Designing a nanobody against an SMI1/KNR4 family protein

The target is an SMI1/KNR4 family protein from Paracoccaceae.

Target sequence: MSKLDSTDIAVLKAKLNKAYGTARGPVRAIDSAQALPEDYVHFLSEIGGGTIGKMFFELYDEPLSSSYIYGNNAADDLKSLIFIGDDYNGFCVALDPNRNWAVVEVDKHSLETEVLAETLFDFLMKDWRLDPSGEQV

Starting nanobody, numbered sequentially along the chain: QVQLAETGGGLVQPGGARTLSCAASESILSTYYTGWYRQAPGKPRELVAEIYPGGRLYYGDSLKGRFTISRDNAANTVNLQMNNLAPEDTALYYCNAQRIPGRSAADYWGQGTQVTVSS

The predicted pose of the binder on its target:
């Protein structure tokens, strides 16, 4: 759980400038009842969320709780997740504090999970969801 | 401010069919998560069907196979085709639309349309 340095921010900005079809810009105030990892806070404050391509993937401009996504009766292993985006098709992406803030995918209906990346930086730089070239038709 | 309006409700005999339509006052239904919910007297509101912007469909477990959700982007409507209706399907049917997939609250709800299946 480390802060993104200025080089990381510059690289992410360059990538996301190409990937975002609609960027929402830096977030001034982040409201969360849950503790947030410093790299996610830094990402939101310096870059912000947006829509990848033409609705290929969505990065939120605020953390969403599992209770927002699943209601108050969410399973214990999902309660700590902090949701950061989705694919417009019911597959959500979250940060897992119980896996050292790894990035995971959660199917909204089956609740199955899968680790996508060990860090937010690796997810944002390497995951296919951040590459809208697969969306173009 | 977007308004959602449901039509197509009414009285129907068992075994009958109905199509409910949800019209939006603005062109949002292709970019929002849209669904149909229903609430019978004395029961909690339940999900009937969802259609995602990406095209994924989801149906409530007890309703799959009899109900079909679809979106008509030209008409700016989301429709629910209901077949082989039974008295248990009697309920107030609501459409909703939400920008972020969540269970807590939709950005927009319609006022609902009543479907009553007579015995």
């Amino acid at each position: 759980m480390s802060k993104l340095d200025s080089t990381d921010i510059a690289v992410l900005k360059a990538k996301l400038n190409k990937a975002y079809g609609t960027a929402r810009g830096p977030v001034r105030a982040i409201d969360s009842a849950q503790a947030l990892p410093e790299d996610y806070v830094h990402f939101l404050s310096e870059i912000g969320g947006g829509t990848i391509g033409k609705m290929f993937f969505e990065l939120y401009d605020e953390p969403l709780s599992s209770s927002y996504i699943y209601g108050n009766n969410a399973a214990d292993d999902l309660k700590s997740l902090i949701f950061i985006g989705d694919d417009y098709n019911g597959f959500c992406v979250a940060l897992d504090p119980n896996r050292n803030w790894a990035v995971v995918e959660v199917d909204k209906h089956s609740l199955e999970t899968e680790v996508l990346a060990e860090t937010l930086f690796d997810f944002l730089m390497k995951d296919w969801r951040l590459d809208p070239s697969g969306e173009q038709v | 401010q977007v308004q959602l309006a449901e039509t197509g409700g009414g009285l129907v005999q068992p075994g009958g069919a109905r199509t409910l339509s949800c019209a939006a006052s603005e062109s949002i239904l292709s970019t929002y998560y849209t669904g149909w919910y229903r609430q019978a007297p004395g029961k909690p509101r339940e999900l009937v069907a969802e259609i995602y912007p990406g095209g994924r469909l989801y149906y409530g477990d007890s309703l799959k196979g009899r109900f079909t959700i679809s979106r008509d982007n030209a008409a700016n409507t989301v429709n629910l085709q209901m077949n082989n209706l039974a008295p248990e399907d009697t309920a107030l049917y609501y459409c909703n639309a939400q920008r972020i997939p969540g269970r807590s609250a939709a950005d927009y709800w319609g006022q609902g349309t009543q479907v009553t299946v007579s015995s």

All structures here are computed, and every gain, loss or lack of change in binding is a prediction rather than a measurement.

Trial 1. G54L+Y58R gives a large predicted loss against the starting design, the first template. In the binder's CDR2, G54 forms a backbone-to-backbone hydrogen bond with target Y88, and Y58 rests against target H109. The variant cannot be placed reliably, so its contacts are unknown. Leucine may crowd the close backbone approach, but either replacement could be responsible.

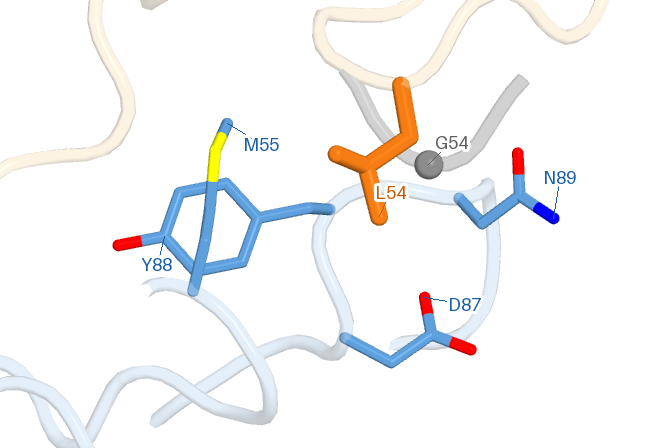
G54L near target M55, Y88 and N89, with the old side chain in gray, the new one in orange and target residues in blue. Throughout, dashed lines are the polar contacts of just the one model drawn; some don't hold up in repeat predictions, and the text doesn't count them.

Trial 2. Y58R+S104N also brings a large predicted loss, again with no dependable model of the complex. Binder S104, in CDR3, has no lasting contact to lose, so suspicion falls on Y58R. It plausibly suits the site poorly by exchanging a ring beside target H109 for a positive charge near target K108.

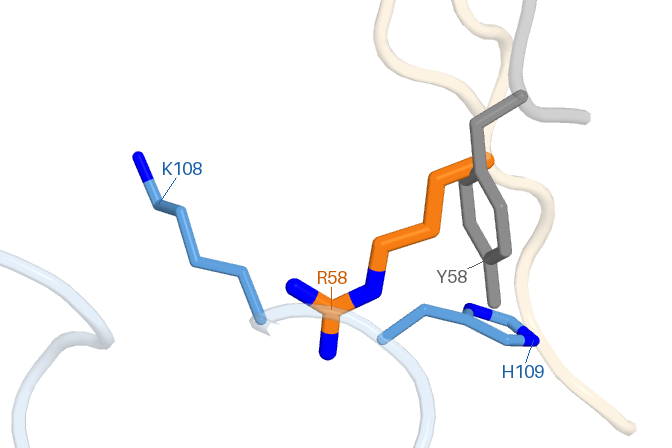
Y58R beside target K108 and H109.

Trial 3. G102V+R103H leaves predicted binding essentially unchanged, and the template stays. In CDR3, G102 only grazes target Y68, whereas valine lies against target Y60. R103 has no consistent partner, and histidine merely brushes target Y68. Binder R56 adds a hydrogen bond to the backbone of target G90. Extra contacts evidently need not improve a design.

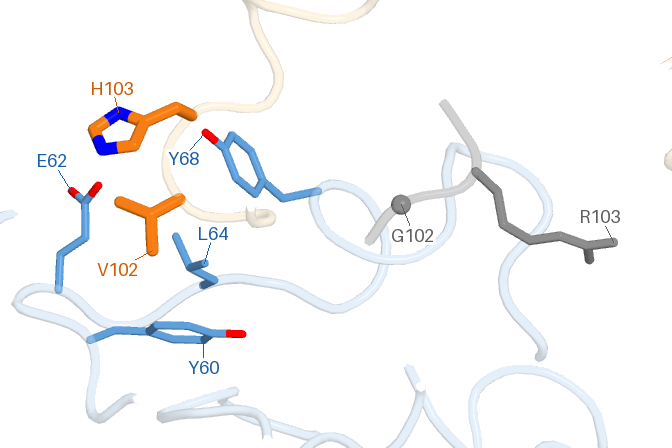
G102V and R103H near target Y60, E62, L64 and Y68, with the old binder laid onto the new pose.

Trial 4. L57T+P101Y yields a predicted gain and becomes the template. CDR2 position 57 stays off the target with either residue. In CDR3, P101 touches target D86, while tyrosine reaches target R24, E58 and Y60 and hydrogen-bonds to R24. Binder I100 also settles against target I69, and binder R56 bonds to the target's G90 backbone. P101Y is the likelier contributor, since a broad ring with a hydroxyl suits this mixed aromatic and charged surface.

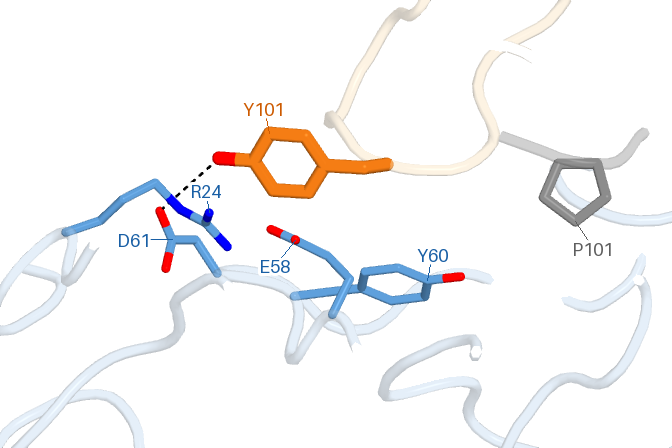
P101Y among target R24, E58, Y60 and D61, with the old binder laid onto the new pose.

Trial 5. With E50L+I100Y, the predicted loss is large. In this template, CDR2 residue E50 lightly touches target K108 and H109; leucine keeps only a faint contact with H109. Position 100 meets target I69, on a helix, with either side chain. Binder Y33 and Y52 both lose target K108, and binder R103 approaches the like-charged target R28. Removing the acid near K108 may hurt, as may the added bulk at 100.

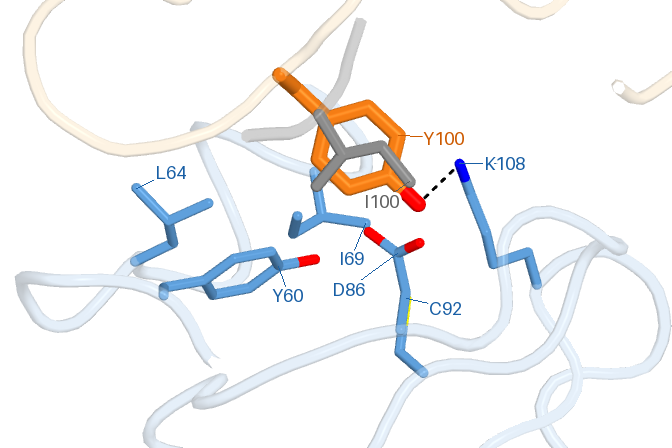
I100Y among target Y60, L64, I69, D86, C92 and K108.

Trial 6. Y52K+P53D produces a large predicted loss. In the template's CDR2, Y52 lies across target Y88, N89, G90 and K108 and hydrogen-bonds to H109, while P53 sits against target M55 and Y88. No trustworthy arrangement emerges for the variant. Two largely nonpolar rings become charged side chains, which probably fit these close contacts badly.

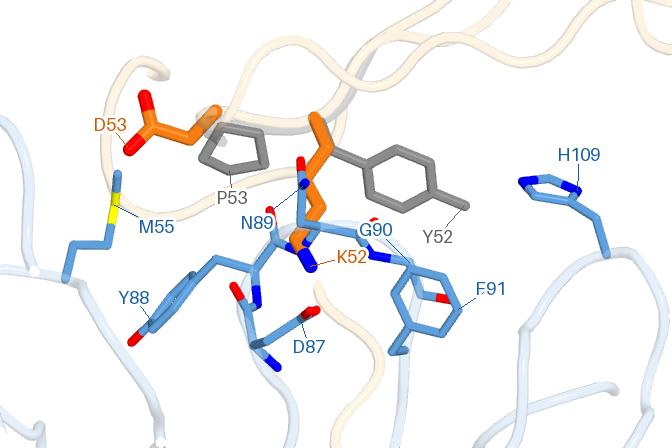
Y52K and P53D near target M55, Y88, N89, G90 and H109, with the variant laid onto the earlier design's pose.

Trial 7. Y52V+R99H results in a predicted loss. Valine keeps only target N89 among the tyrosine's partners, and the hydrogen bond to target H109 disappears. In CDR3, R99 just skims target Y88, and histidine makes no regular contact. Binder G55 and R56 also lose hydrogen bonds to the target's N89–G90 stretch, suggesting that the large ring at 52 helps seat the rest of CDR2.

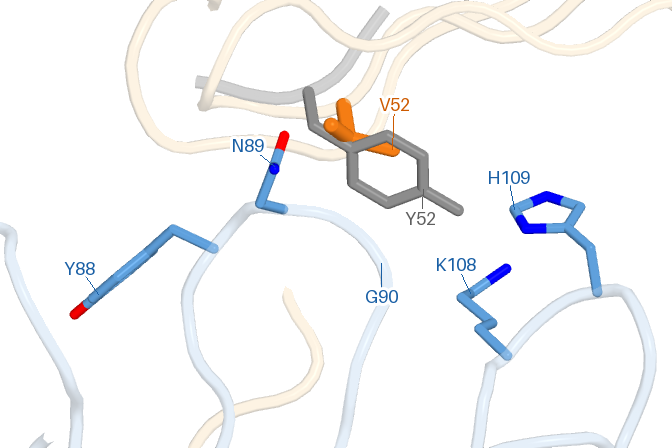
Y52V beside target Y88, N89, G90, K108 and H109.

Trial 8. For R56G+Y58F, the outcome is a predicted loss. Binder R56 leans on target N89 and F91, bonds to the G90 backbone and forms a salt bridge with D107. Glycine retains only the bond from its own backbone to N89. Binder F58 still meets target H109, so the missing side chain at 56 seems the greater cost. Elsewhere, binder Y33 gains target Y88, while binder Y52 loses target K108 and binder G55 loses its bond to target N89.

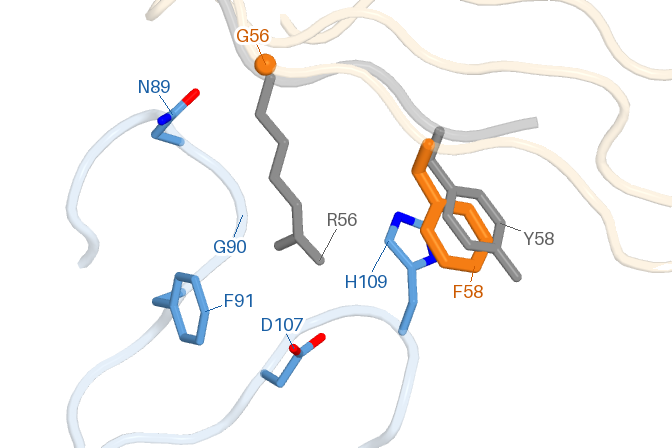
R56G and Y58F near target N89, G90, F91, D107 and H109.

Trial 9. Y52S+Y101A causes a large predicted loss, and the variant's position on the target is uncertain. Serine is too short to span target Y88, N89, G90, K108 and H109 as binder Y52 does. Alanine offers neither the ring nor the hydroxyl that binder Y101 presents to target R24, E58 and Y60. Both CDR2 and CDR3 probably lose an anchor.

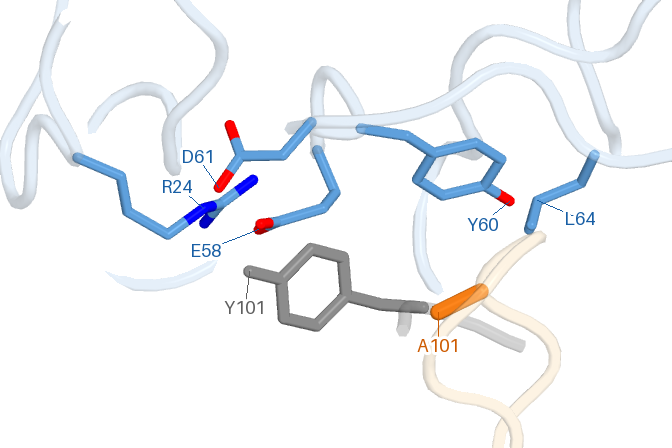
Y101A near target R24, E58, Y60 and D61, with the variant laid onto the earlier design's pose.

Trial 10. A large predicted loss follows R56E+R103H, with no credible bound model. Glutamate puts a negative charge where binder R56 pairs with target D107, so repulsion is a reasonable explanation. Binder R103 bonds to target E62 through its backbone, which histidine could also supply. R103H was tolerated in trial 3, albeit in a different setting, making R56E the stronger suspect.

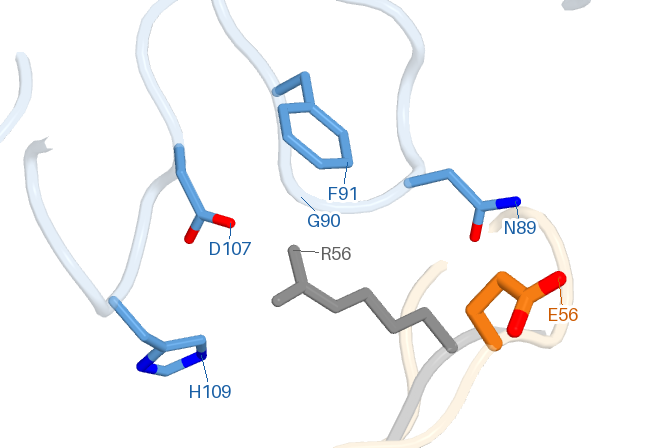
R56E beside target N89, G90, F91, D107 and H109.

Trial 11. R103S+A106G earns a predicted gain, and both replacements enter the template. Binder R103 has a backbone hydrogen bond to target E62, whereas serine has no persistent partner. Position 106, also in CDR3, stays clear of the target before and after. The contacts do not explain the gain, though smaller residues might let the loop settle more easily.

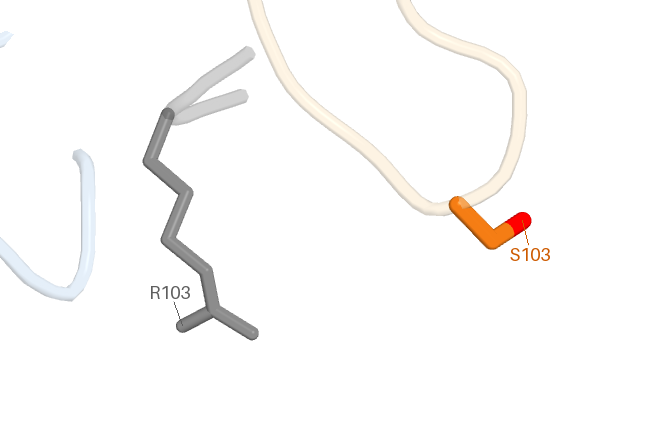
R103S with the old binder laid onto the new pose, and no target residue close enough to draw.

Trial 12. G54V+A105V leads to a large predicted loss. Binder G54 now only brushes target Y88 and N89, and valine presses against both. Binder A105 stands apart from the target, while V105 grazes target Y68. Binder Y33 gains contacts with target D86 and Y88, but binder R56 loses its bond to the target's G90 backbone. With trial 1, this suggests that bulk at 54 disturbs CDR2, although neither trial isolates it.

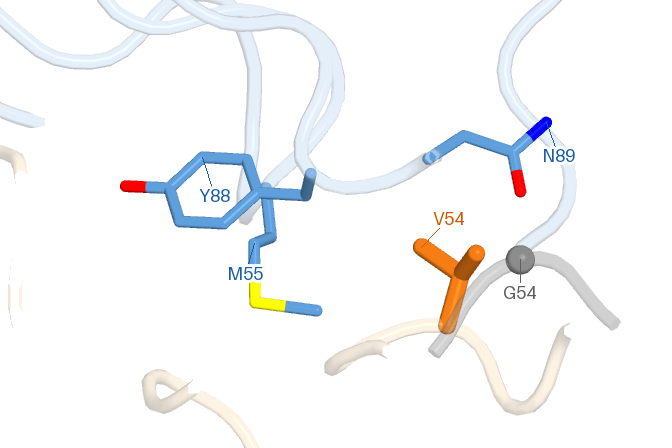
G54V beside target M55, Y88 and N89.

Trial 13. G55H+Y58R shows a predicted loss. Binder G55 makes only slight contact with target N89, whereas histidine bonds to it through its backbone. Arginine at 58 still lies against target H109, but binder R56 again loses its bond to target G90. Y58R has now accompanied a loss with three different partners, which suggests that touching H109 is not enough and a ring is preferred.

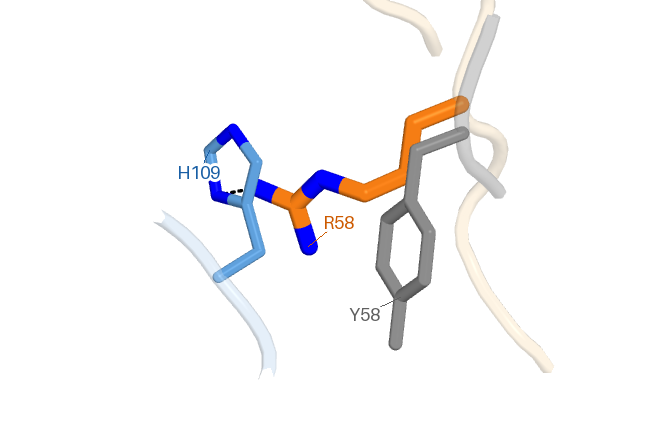
Y58R beside target H109.

Trial 14. The predicted loss from Y101P+A105I is large. In this template, binder Y101 covers target Y60, E62 and L64 and hydrogen-bonds to the D61 backbone; proline reaches only Y60. Position 105 remains away from the target. Binder Y33 shifts from target K108 toward D86 and Y88, binder I100 loses target D86, and binder R56 loses its bond to target G90. This supports tyrosine at 101, though a bulkier residue at 105 also accompanied the loss in trial 12.

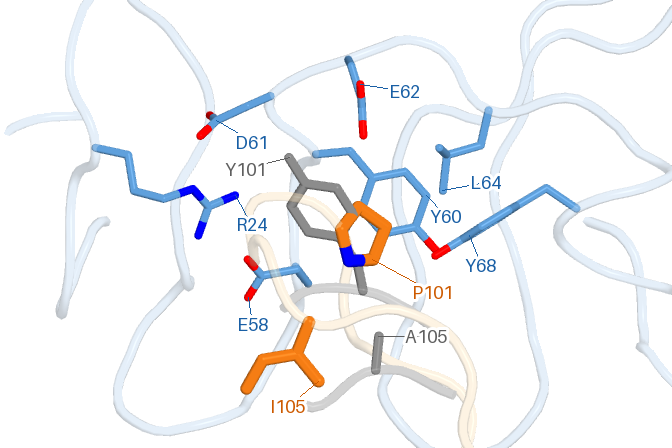
Y101P and A105I near target R24, Y60, D61, E62, L64 and Y68.

Trial 15. R56I+I100A incurs a large predicted loss, leaving no reliable picture of the interface. Isoleucine lacks the reach and positive charge that binder R56 brings near target F91 and D107. Alanine probably leaves a gap where binder I100 fits against target I69 and D86. The two effects cannot be separated.

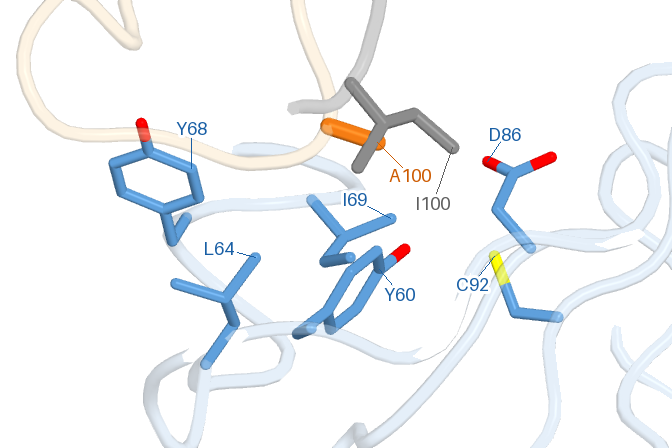
I100A among target Y60, L64, Y68, I69, D86 and C92.

Trial 16. T31N+R56K delivers a predicted gain and becomes the template. CDR1 position 31 touches target M55 with either residue. Lysine at 56 still rests on target N89 but gives up arginine's hydrogen bonds, its contact with target F91 and its salt bridge with target D107. Meanwhile, binder Y33 gains contact with target Y88 and hydrogen bonds to the backbones of target N89 and G90. Better seating of Y33 may outweigh what is lost, and the salt bridge appears dispensable. Neither replacement can be credited alone.

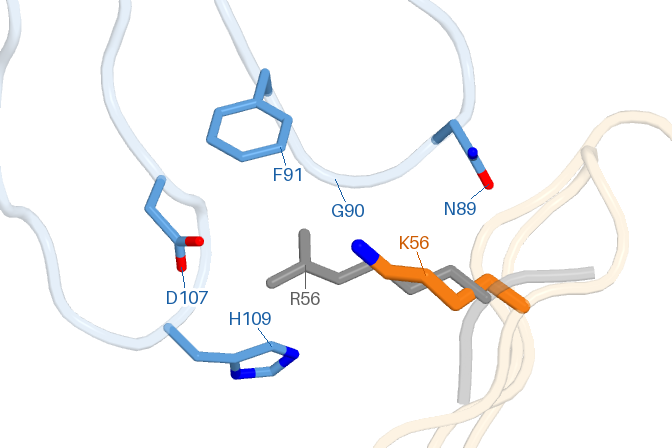
R56K beside target N89, G90, F91, D107 and H109.

Trial 17. I100L+Y101S comes with a large predicted loss. Binder I100 fits against target Y60, I69 and D86 and bonds through its backbone to Y68; leucine keeps only Y60. Serine at 101 touches target E58 and Y60 but loses the tyrosine's contacts with R24, D61 and E62. Binder Y33 leaves target G90 and bonds to D86, and binder Q98 loses a hydrogen bond to target K108. Side-chain shape at 100 and size at 101 may both matter.

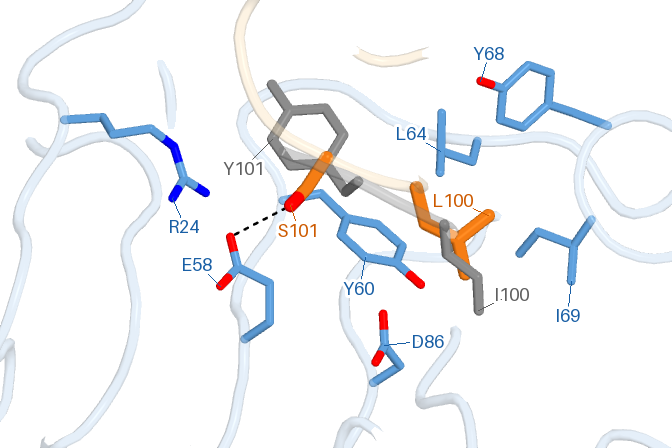
I100L and Y101S among target R24, E58, Y60, Y68, I69 and D86.

Trial 18. Y33N+K56F registers a large predicted loss, and the complex cannot be modelled with confidence. In CDR1, Y33 lies against target Y88, G90 and K108 and bonds to the N89 and G90 backbones, a span that asparagine is probably too short to cover. Phenylalanine at 56 puts a rigid, uncharged ring where a flexible lysine meets target N89. Either could account for the result.

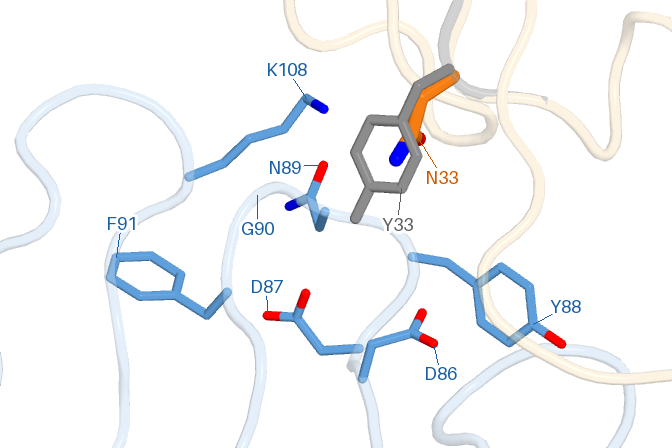
Y33N near target D86, Y88, N89, G90 and K108, with the variant laid onto the earlier design's pose.

The best design overall is the template from trial 16, carrying T31N+R56K+L57T+P101Y+R103S+A106G. It shows a large predicted gain over the start, and its modelled interface is moderately confident.

Final nanobody: QVQLAETGGGLVQPGGARTLSCAASESILSNYYTGWYRQAPGKPRELVAEIYPGGKTYYGDSLKGRFTISRDNAANTVNLQMNNLAPEDTALYYCNAQRIYGSSAGDYWGQGTQVTVSS

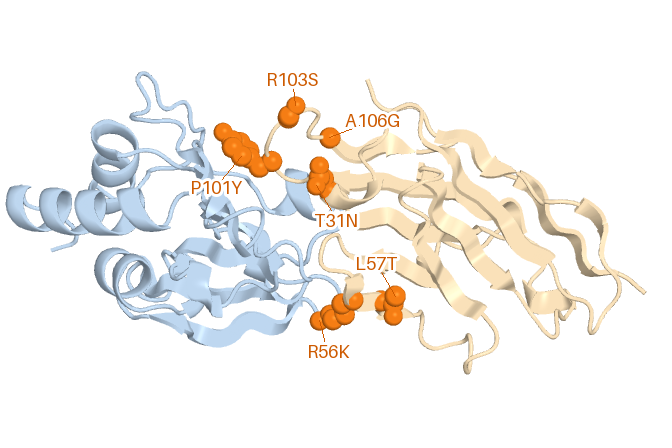
The whole final complex, with the target in pale blue, the binder in pale orange and side chains that differ from the start as orange spheres.

The predictions favor a binder that holds two neighboring regions of this target, though the paired replacements make each positional preference an inference. At the target's Y88–G90 and K108–H109 loops, they favor tyrosines at binder positions 33 and 52, which combine broad contact with hydrogen bonding, and an aromatic ring at 58 against target H109. Binder P53 and G54 allow a close approach to target Y88, and binder E50 offers an acid to target K108. Binder position 56 fares best with a long, positive side chain, with lysine in the best design.

In the second region, the predictions favor isoleucine at binder position 100, against target Y60, I69 and D86, and tyrosine at 101, spread over target R24 and Y60–E62. Small residues at binder positions 103, 105 and 106 are compatible with the best results. The changes to avoid are shrinking the tyrosines at 33, 52 and 101, adding bulk at 54, placing arginine at 58, and making 56 acidic, hydrophobic or glycine.